Designing a minibinder for holo-[acyl-carrier-protein] synthase

A lone phenylalanine stands out in a largely helical site, rich in alanine and arginine, on holo-[acyl-carrier-protein] synthase from Actinomycetes. All structures here are computed, so every effect on binding is a prediction rather than a measurement.

Target sequence: MIIGHGVDIVDIASFAAQLAAPGSRFGDVFTARERAESVRRANPDASFAARWAAKEAAVKAWCQACAPAAPPLAPDQLDWSHLGVITDRWGRPQLSITGDLAAALNSLTDRWGPVRWHLSLSHDGPLALASVVMSADTPPGFRVDNT

The 94-residue starting binder: GKTKRKARRVIKRYLRKLRRALDRGASKAALIKILNDMTAEVAATLGIDVDHAEAKVSPAKEYVENDLADSDDELLEVTEAFFLYAVEKLGPDD

Structure prediction before any mutation:
């Protein structure tokens, strides 16, 4: 069962300029491992942009899965580095969720049981794109509201 | 250009120094000192503020402090990648 979906598109050059701006702390949204993976790519700027798009798409999917309730953390309360994008040994992107965000997700797992994240990244020309789907198998004790 | 090539040679020299320190089992403090010296010399070679270089390459020190590398080879590869990226982004055009 799909419980949330988020999509985000990032202009690669604009994002690269934000990261490179003197005094910018925007790079702090990435862990050291995320940064290492991106700087080793053939196109580091596209990799950084795609990972940022993935973080934004994940928050959108999470907000949708929380509906009709508000998400327990507002976007300006997030530590974006706790919403990590890492690759496995075959280069497949995965979400790595830690810290306060992991704790906030417990309300969804109480409601839905185990939640799964599905992430896809792409870039072409000036744009990077990410799609995130959240799914649950079947919540225990499913109830139909007859009001 | 010539400045970026000079900075890349500095990087190679420090990577050899870092390799030798790793082979000797140097402490984290000794490895961090090598990375700090490397950052300062690369910044000087590029003619930039050391704080600008630090912003791009500080994750290499985090790899040492937090044992993020799976091997000495990975630590060297990651360190090289951060510094080469910093040269490309912060070095003079051309």
């Amino acid at each position: 069962m799909i419980i949330g979906h988020g999509v985000d598109i990032v202009d690669i050059a604009s994002f690269a300029a934000q990261l490179a701006a003197p005094g910018s702390r925007f790079g702090d949204v990435f862990t050291a491992r995320e940064r290492a993976e991106s700087v080793r790519r053939a196109n580091p700027d596209a990799s950084f942009a795609a990972r940022w798009a993935a973080k934004e798409a994940a928050v959108k999917a999470w907000c949708q899965a929380c509906a009709p309730a508000a998400p327990p953390l507002a976007p300006d309360q997030l530590d974006w580095s706790h919403l990590g994008v890492i690759t496995d040994r075959w280069g497949r992107p995965q979400l790595s969720i830690t810290g306060d965000l992991a704790a906030a997700l417990n309300s969804l797992t109480d409601r839905w049981g185990p939640v799964r994240w599905h992430l896809s990244l792409s870039h072409d020309g000036p744009l990077a794109l990410a799609s995130v789907v959240m799914s649950a198998d079947t919540p225990p004790g499913f109830r139909v509201d007859n009001t | 250009g010539k400045t970026k090539r000079k900075a890349r040679r500095v990087i190679k020299r420090y990577l050899r120094k870092l390799r030798r320190a790793l082979d000797r089992g140097a402490s984290k403090a000794a490895l961090i000192k090598i990375l700090n010296d490397m950052t300062a010399e690369v910044a000087a070679t590029l003619g930039i503020d050391v704080d600008h270089a630090e912003a791009k390459v500080s994750p290499a020190k985090e790899y040492v402090e937090n044992d993020l590398a799976d091997s000495d080879d990975e630590l060297l590869e990651v360190t090289e990648a951060f510094f080469l990226y910093a040269v490309e982004k912060l070095g003079p055009d051309d």

Each variant makes replacements in the binder and is compared with the baseline, the best design so far.

1. Binder Glu74 grazes target Arg40, and Ala81, also in helix 4, grazes target Val39 and Arg40. What follows from Glu74→Ile with Ala81→Thr? The variant ranks far lower and cannot be placed reliably on the target. Both new side chains are β-branched and may strain the helix, but their effects cannot be separated.

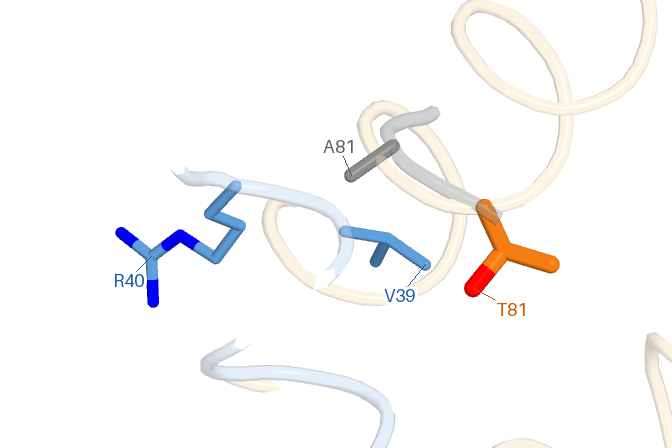
Ala81→Thr overlaid on the baseline pose near target Val39 and Arg40, with the old side chain gray, the new one orange and target residues blue. In every panel, a dashed line is a polar contact in that particular model; the text follows the consensus of the predictions, so the two can differ.

2. Pro59, in binder helix 3, rests against target Ala32 and Arg35. How does Pro59→Arg fare? Predicted affinity decreases sharply, and no dependable binding arrangement emerges. A long, positive side chain probably fits poorly beside Arg35.

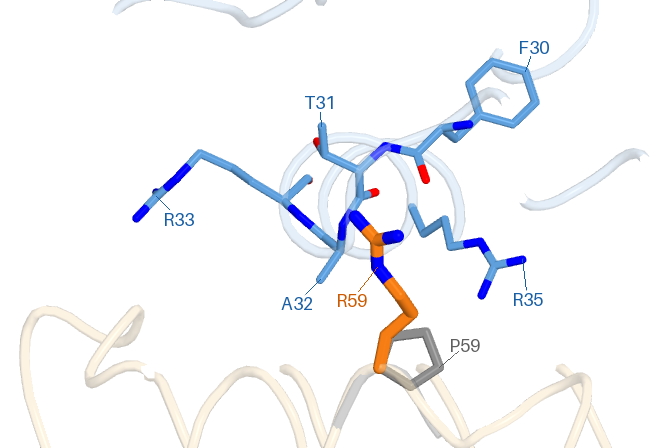
Pro59→Arg overlaid on the baseline pose, with target Phe30, Thr31, Ala32, Arg33 and Arg35.

3. What does Val78→Gly do in helix 4, where the valine covers target Ala36? It yields a far poorer predicted binder whose position is uncertain. Glycine likely gives up nonpolar packing and loosens the helix as well.

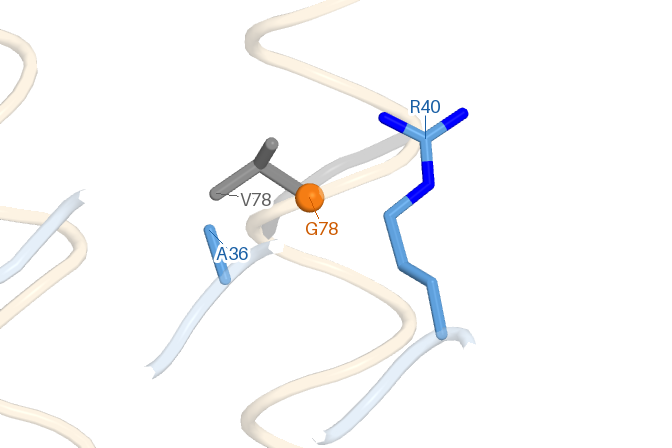
Val78→Gly beside target Ala36 and Arg40.

4. Binder Tyr85, in helix 4, lies against target Val39, Pro44 and Phe48 and hydrogen-bonds to Asp45. What is the effect of Tyr85→Met? The replacement is predicted to diminish binding greatly. Methionine keeps only the Pro44 contact, presumably because it has neither a broad ring nor a hydroxyl.

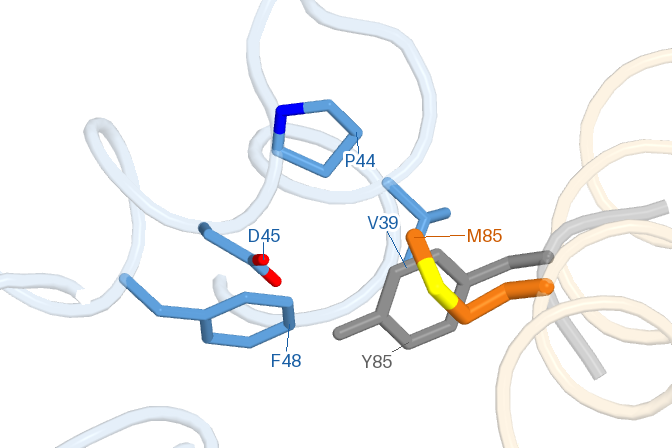
Tyr85→Met with target Val39, Pro44, Asp45 and Phe48.

5. Binder Glu62 leans on target Ala32 from helix 3. Where does Glu62→Arg rank? It ranks much lower, with no trustworthy placement. The reversed charge may be unwelcome near target Arg33 and Arg35, though the Ala32 contact alone does not explain the result.

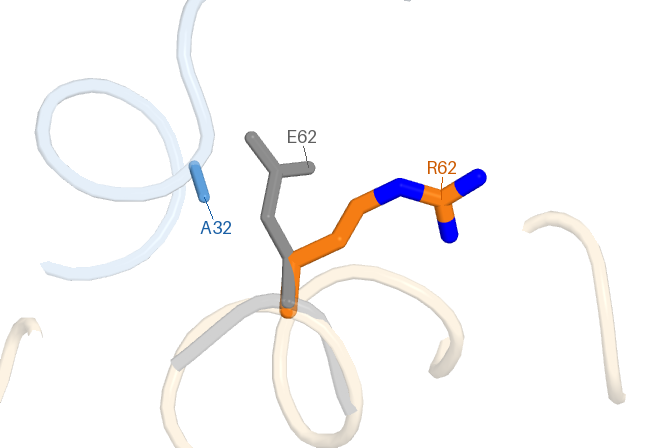
Glu62→Arg overlaid on the baseline pose beside target Ala32.

6. Leu46, in binder helix 2, has no consistent contact with the target. What comes of Leu46→Ile? Predicted affinity increases, and this variant becomes the baseline. Isoleucine makes no lasting contact either, but binder His52 gains a hydrogen bond to the backbone of target Ala20. Altered packing within the binder may adjust how helix 3 sits.

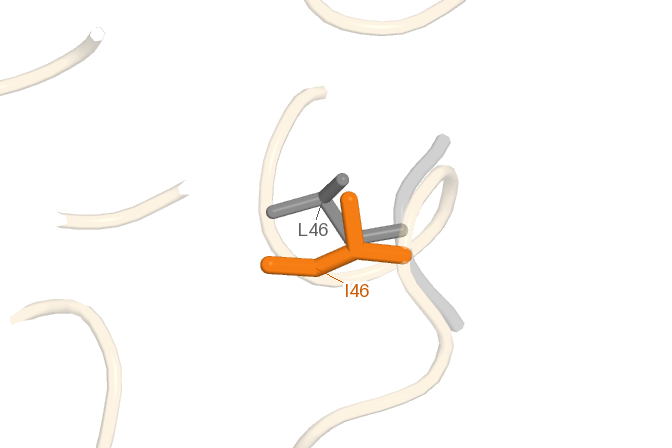
Leu46→Ile, with no target residue near enough to draw.

7. With binder Tyr85 still meeting target Val39, Pro44, Asp45 and Phe48, how does Tyr85→Arg compare? The variant is a much poorer predicted binder. Arginine touches Val39 and Phe48 and forms a salt bridge with Asp45, but misses Pro44, while binder Ala55 loses its backbone hydrogen bond to target Arg35. Charge pairing apparently cannot stand in for tyrosine's fit.

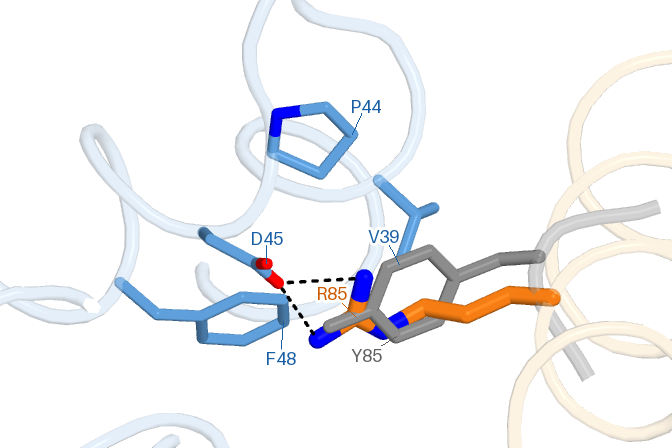
Tyr85→Arg with target Val39, Pro44, Asp45 and Phe48.

8. Binder Ala81 now sits against target Val39, and Tyr85 has the same partners as before. What happens with Ala81→Val and Tyr85→Trp together? Predicted affinity decreases steeply. Valine reaches target Val39 and Arg40, and tryptophan touches all of tyrosine's partners but lacks the Asp45 hydrogen bond. Binder Ala55, Lys56 and Val78 lose their respective contacts with target Arg35, Ala20 and Ala36. Added bulk at either position may shift the binder.

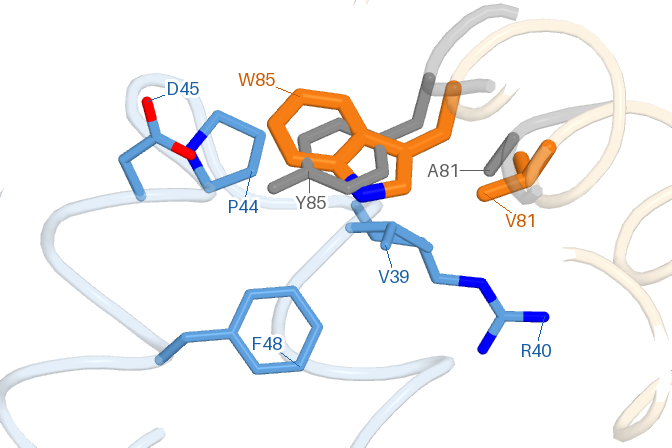
Tyr85→Trp and Ala81→Val with target Val39, Arg40, Pro44, Asp45 and Phe48.

9. Glu77, in binder helix 4, forms a salt bridge with target Arg40. What does Glu77→Asp do? The ranking is essentially unchanged, and the baseline stays. The shorter aspartate only brushes Arg40, suggesting that this bridge is dispensable, perhaps because binder Glu74 now also pairs with that arginine.

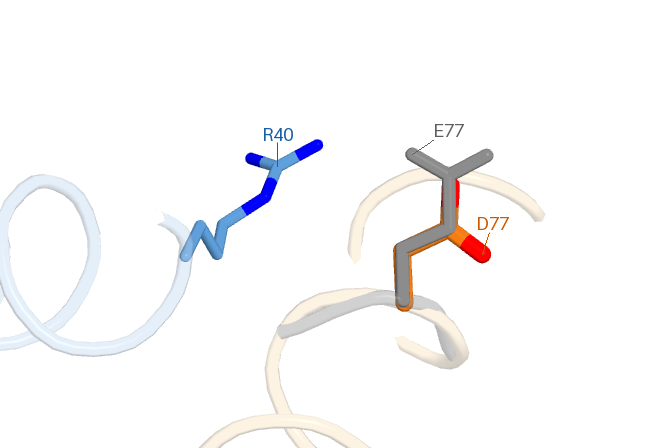
Glu77→Asp beside target Arg40.

10. How does Pro59→Tyr fare where the proline meets target Ala32 and Arg35? It ranks lower. Tyrosine keeps both contacts, but the backbone hydrogen bond from binder Ala55 to Arg35 disappears. Taken with Pro59→Arg, this suggests that proline's compact shape suits the spot.

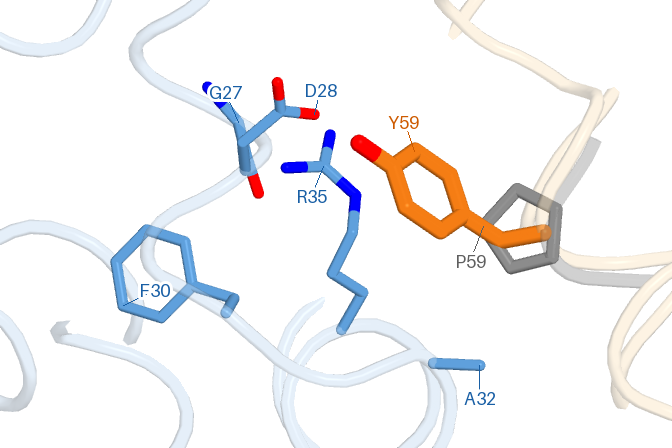
Pro59→Tyr with target Gly27, Asp28, Phe30, Ala32 and Arg35.

11. In binder helix 4, Glu74 pairs with target Arg40, and Phe82 spans target Arg35, Ala36 and Val39. What results from Glu74→Gln with Phe82→Ile? Predicted affinity holds about level, and neither replacement is kept. Glutamine merely skims Arg40, isoleucine scarcely reaches Val39, and binder His52 loses its hydrogen bond to target Ala20. The contacts do not explain why these losses cost so little.

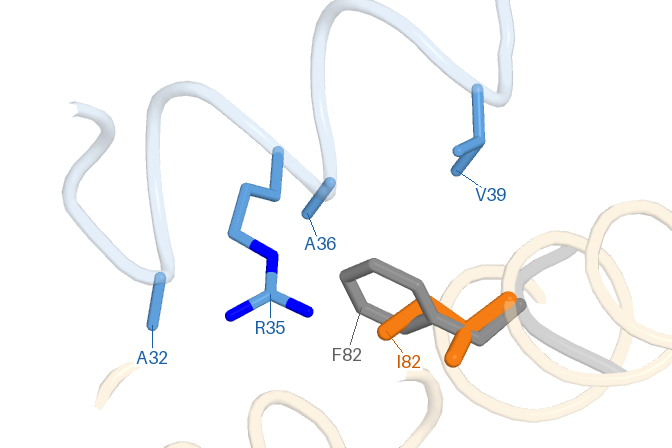
Phe82→Ile with target Ala32, Arg35, Ala36 and Val39.

12. What about Phe82→Trp alone, over the same target Arg35, Ala36 and Val39? It ranks about even with the baseline, which stands. Tryptophan retains only Val39. Binder Lys56 gains hydrogen bonds to the backbone of target Ala21 and Ser24, and binder Pro59 reaches target Ala36. Meanwhile, binder His52 and Ala55 lose their hydrogen bonds, and Val78 leaves target Arg40. The gains and losses may cancel.

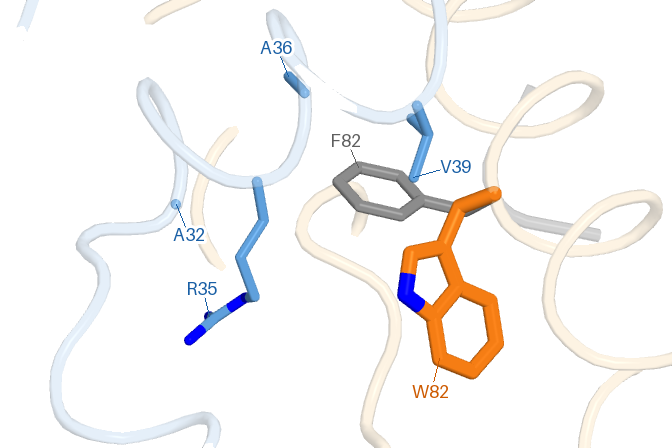
Phe82→Trp with target Ala32, Arg35, Ala36 and Val39.

13. Binder Leu90, late in helix 4, makes only glancing contact with target Ala20. What is predicted for Leu90→Tyr? It is a poorer predicted binder. Tyrosine settles against Ala20, but binder His52 loses its hydrogen bond there and its contact with target Pro22, and binder Ala55 lets go of target Arg35. The larger ring may displace helix 3.

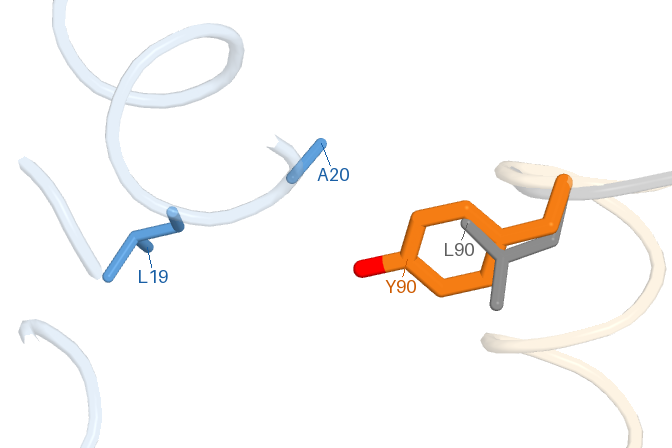
Leu90→Tyr near target Leu19 and Ala20.

14. Given the salt bridge from binder Glu77 to target Arg40, what does Glu77→Arg do? It is predicted to diminish binding. The new arginine puts positive charge close to Arg40. Since aspartate gives up the bridge without evident cost, repulsion is the likelier cause.

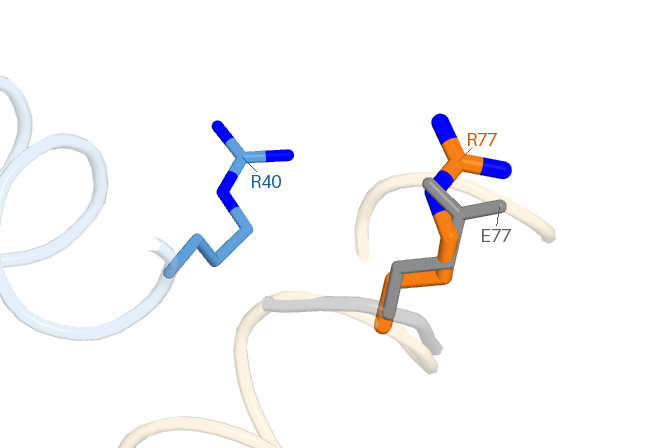
Glu77→Arg beside target Arg40.

15. Binder Ala55, in helix 3, hydrogen-bonds through its backbone to target Arg35, while Ala86, in helix 4, has no persistent target contact. How do Ala55→Ser and Ala86→Leu perform together? The variant ranks higher and becomes the baseline. Serine keeps the backbone bond, and leucine finds no steady target partner. Binder Lys56 gains a hydrogen bond to the backbone of target Ala21, and binder Leu68 now nestles against target Arg33. The binder may be subtly reseated, though neither replacement can be credited alone.

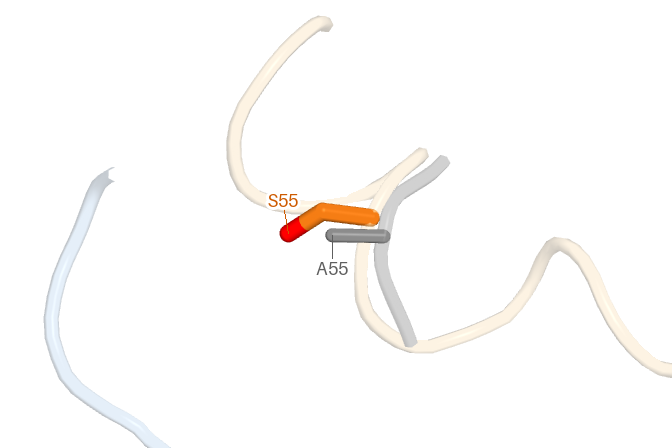
Ala55→Ser, with no target residue drawn.

16. Binder Val78 contacts target Ala36 and Arg40, and Tyr85 still engages target Val39, Pro44, Asp45 and Phe48. What follows from Val78→Ile with Tyr85→Glu? There is a large decrease in predicted affinity, and the binder's placement becomes unreliable. Trading the ring for a negative charge near Asp45 is a plausible cause, but isoleucine may contribute.

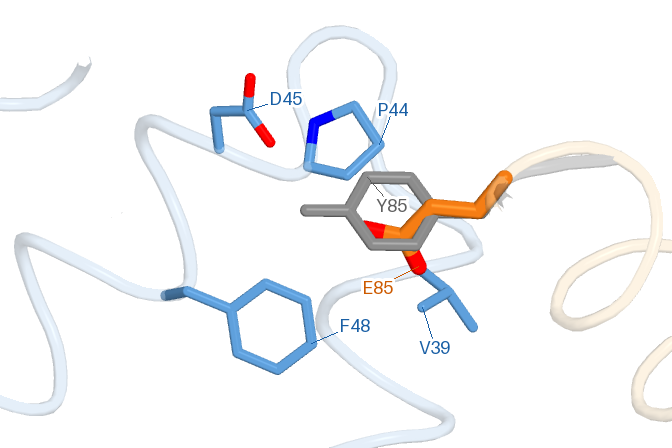
Tyr85→Glu overlaid on the baseline pose, with target Val39, Pro44, Asp45 and Phe48.

17. Lys56, in binder helix 3, touches target Ala20 and hydrogen-bonds to the backbone of target Leu19 and Ala21. What is the effect of Lys56→Met? It is predicted to boost binding and is carried forward. Methionine keeps the Ala20 contact without the hydrogen bonds. An uncharged side chain may be easier to bury against this nonpolar patch.

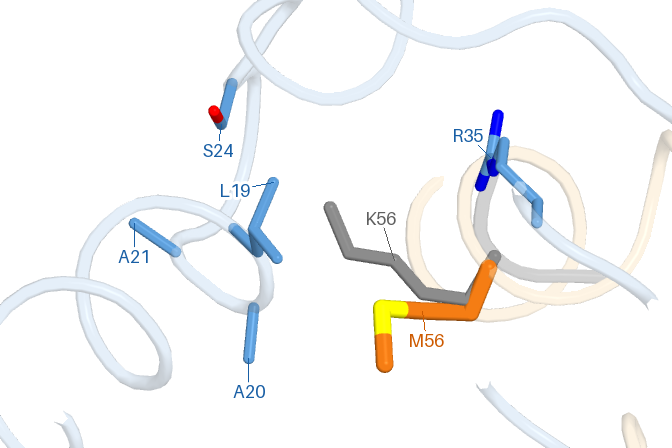
Lys56→Met with target Leu19, Ala20, Ala21, Ser24 and Arg35.

The best design overall combines Leu46→Ile, Ala55→Ser, Lys56→Met and Ala86→Leu. It is a far better predicted binder than the starting design, with a confidently modeled interface.

Final sequence: GKTKRKARRVIKRYLRKLRRALDRGASKAALIKILNDMTAEVAATIGIDVDHAESMVSPAKEYVENDLADSDDELLEVTEAFFLYLVEKLGPDD

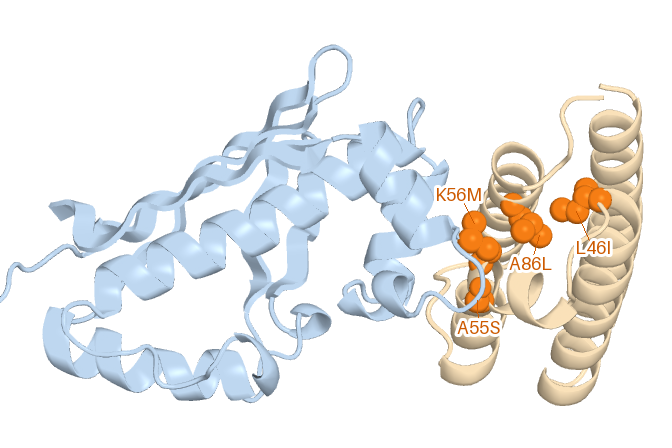
The final complex, with the target pale blue, the binder pale orange and side chains that differ from the start as orange spheres.

The predictions favor tyrosine at binder position 85, with its ring against target Val39, Pro44 and Phe48 and a hydrogen bond to Asp45. They also favor compact nonpolar residues, Pro59 and Val78, over target Ala32 and Ala36. Around target Ala20, they favor nonpolar Met56 alongside hydrogen-bonding His52. Binder Ile46 seems to help indirectly, as does the pair Ser55 and Leu86.

The favored design keeps acidic Glu62 by target Ala32, pairs Glu74 and Glu77 with target Arg40, and pairs Lys89, which is never varied, with target Asp45. Binder position 82 appears tolerant of other large nonpolar residues. The predictions argue against arginine at binder positions 59, 62 and 77, glycine at 78, tyrosine at 59 or 90, and replacing Tyr85.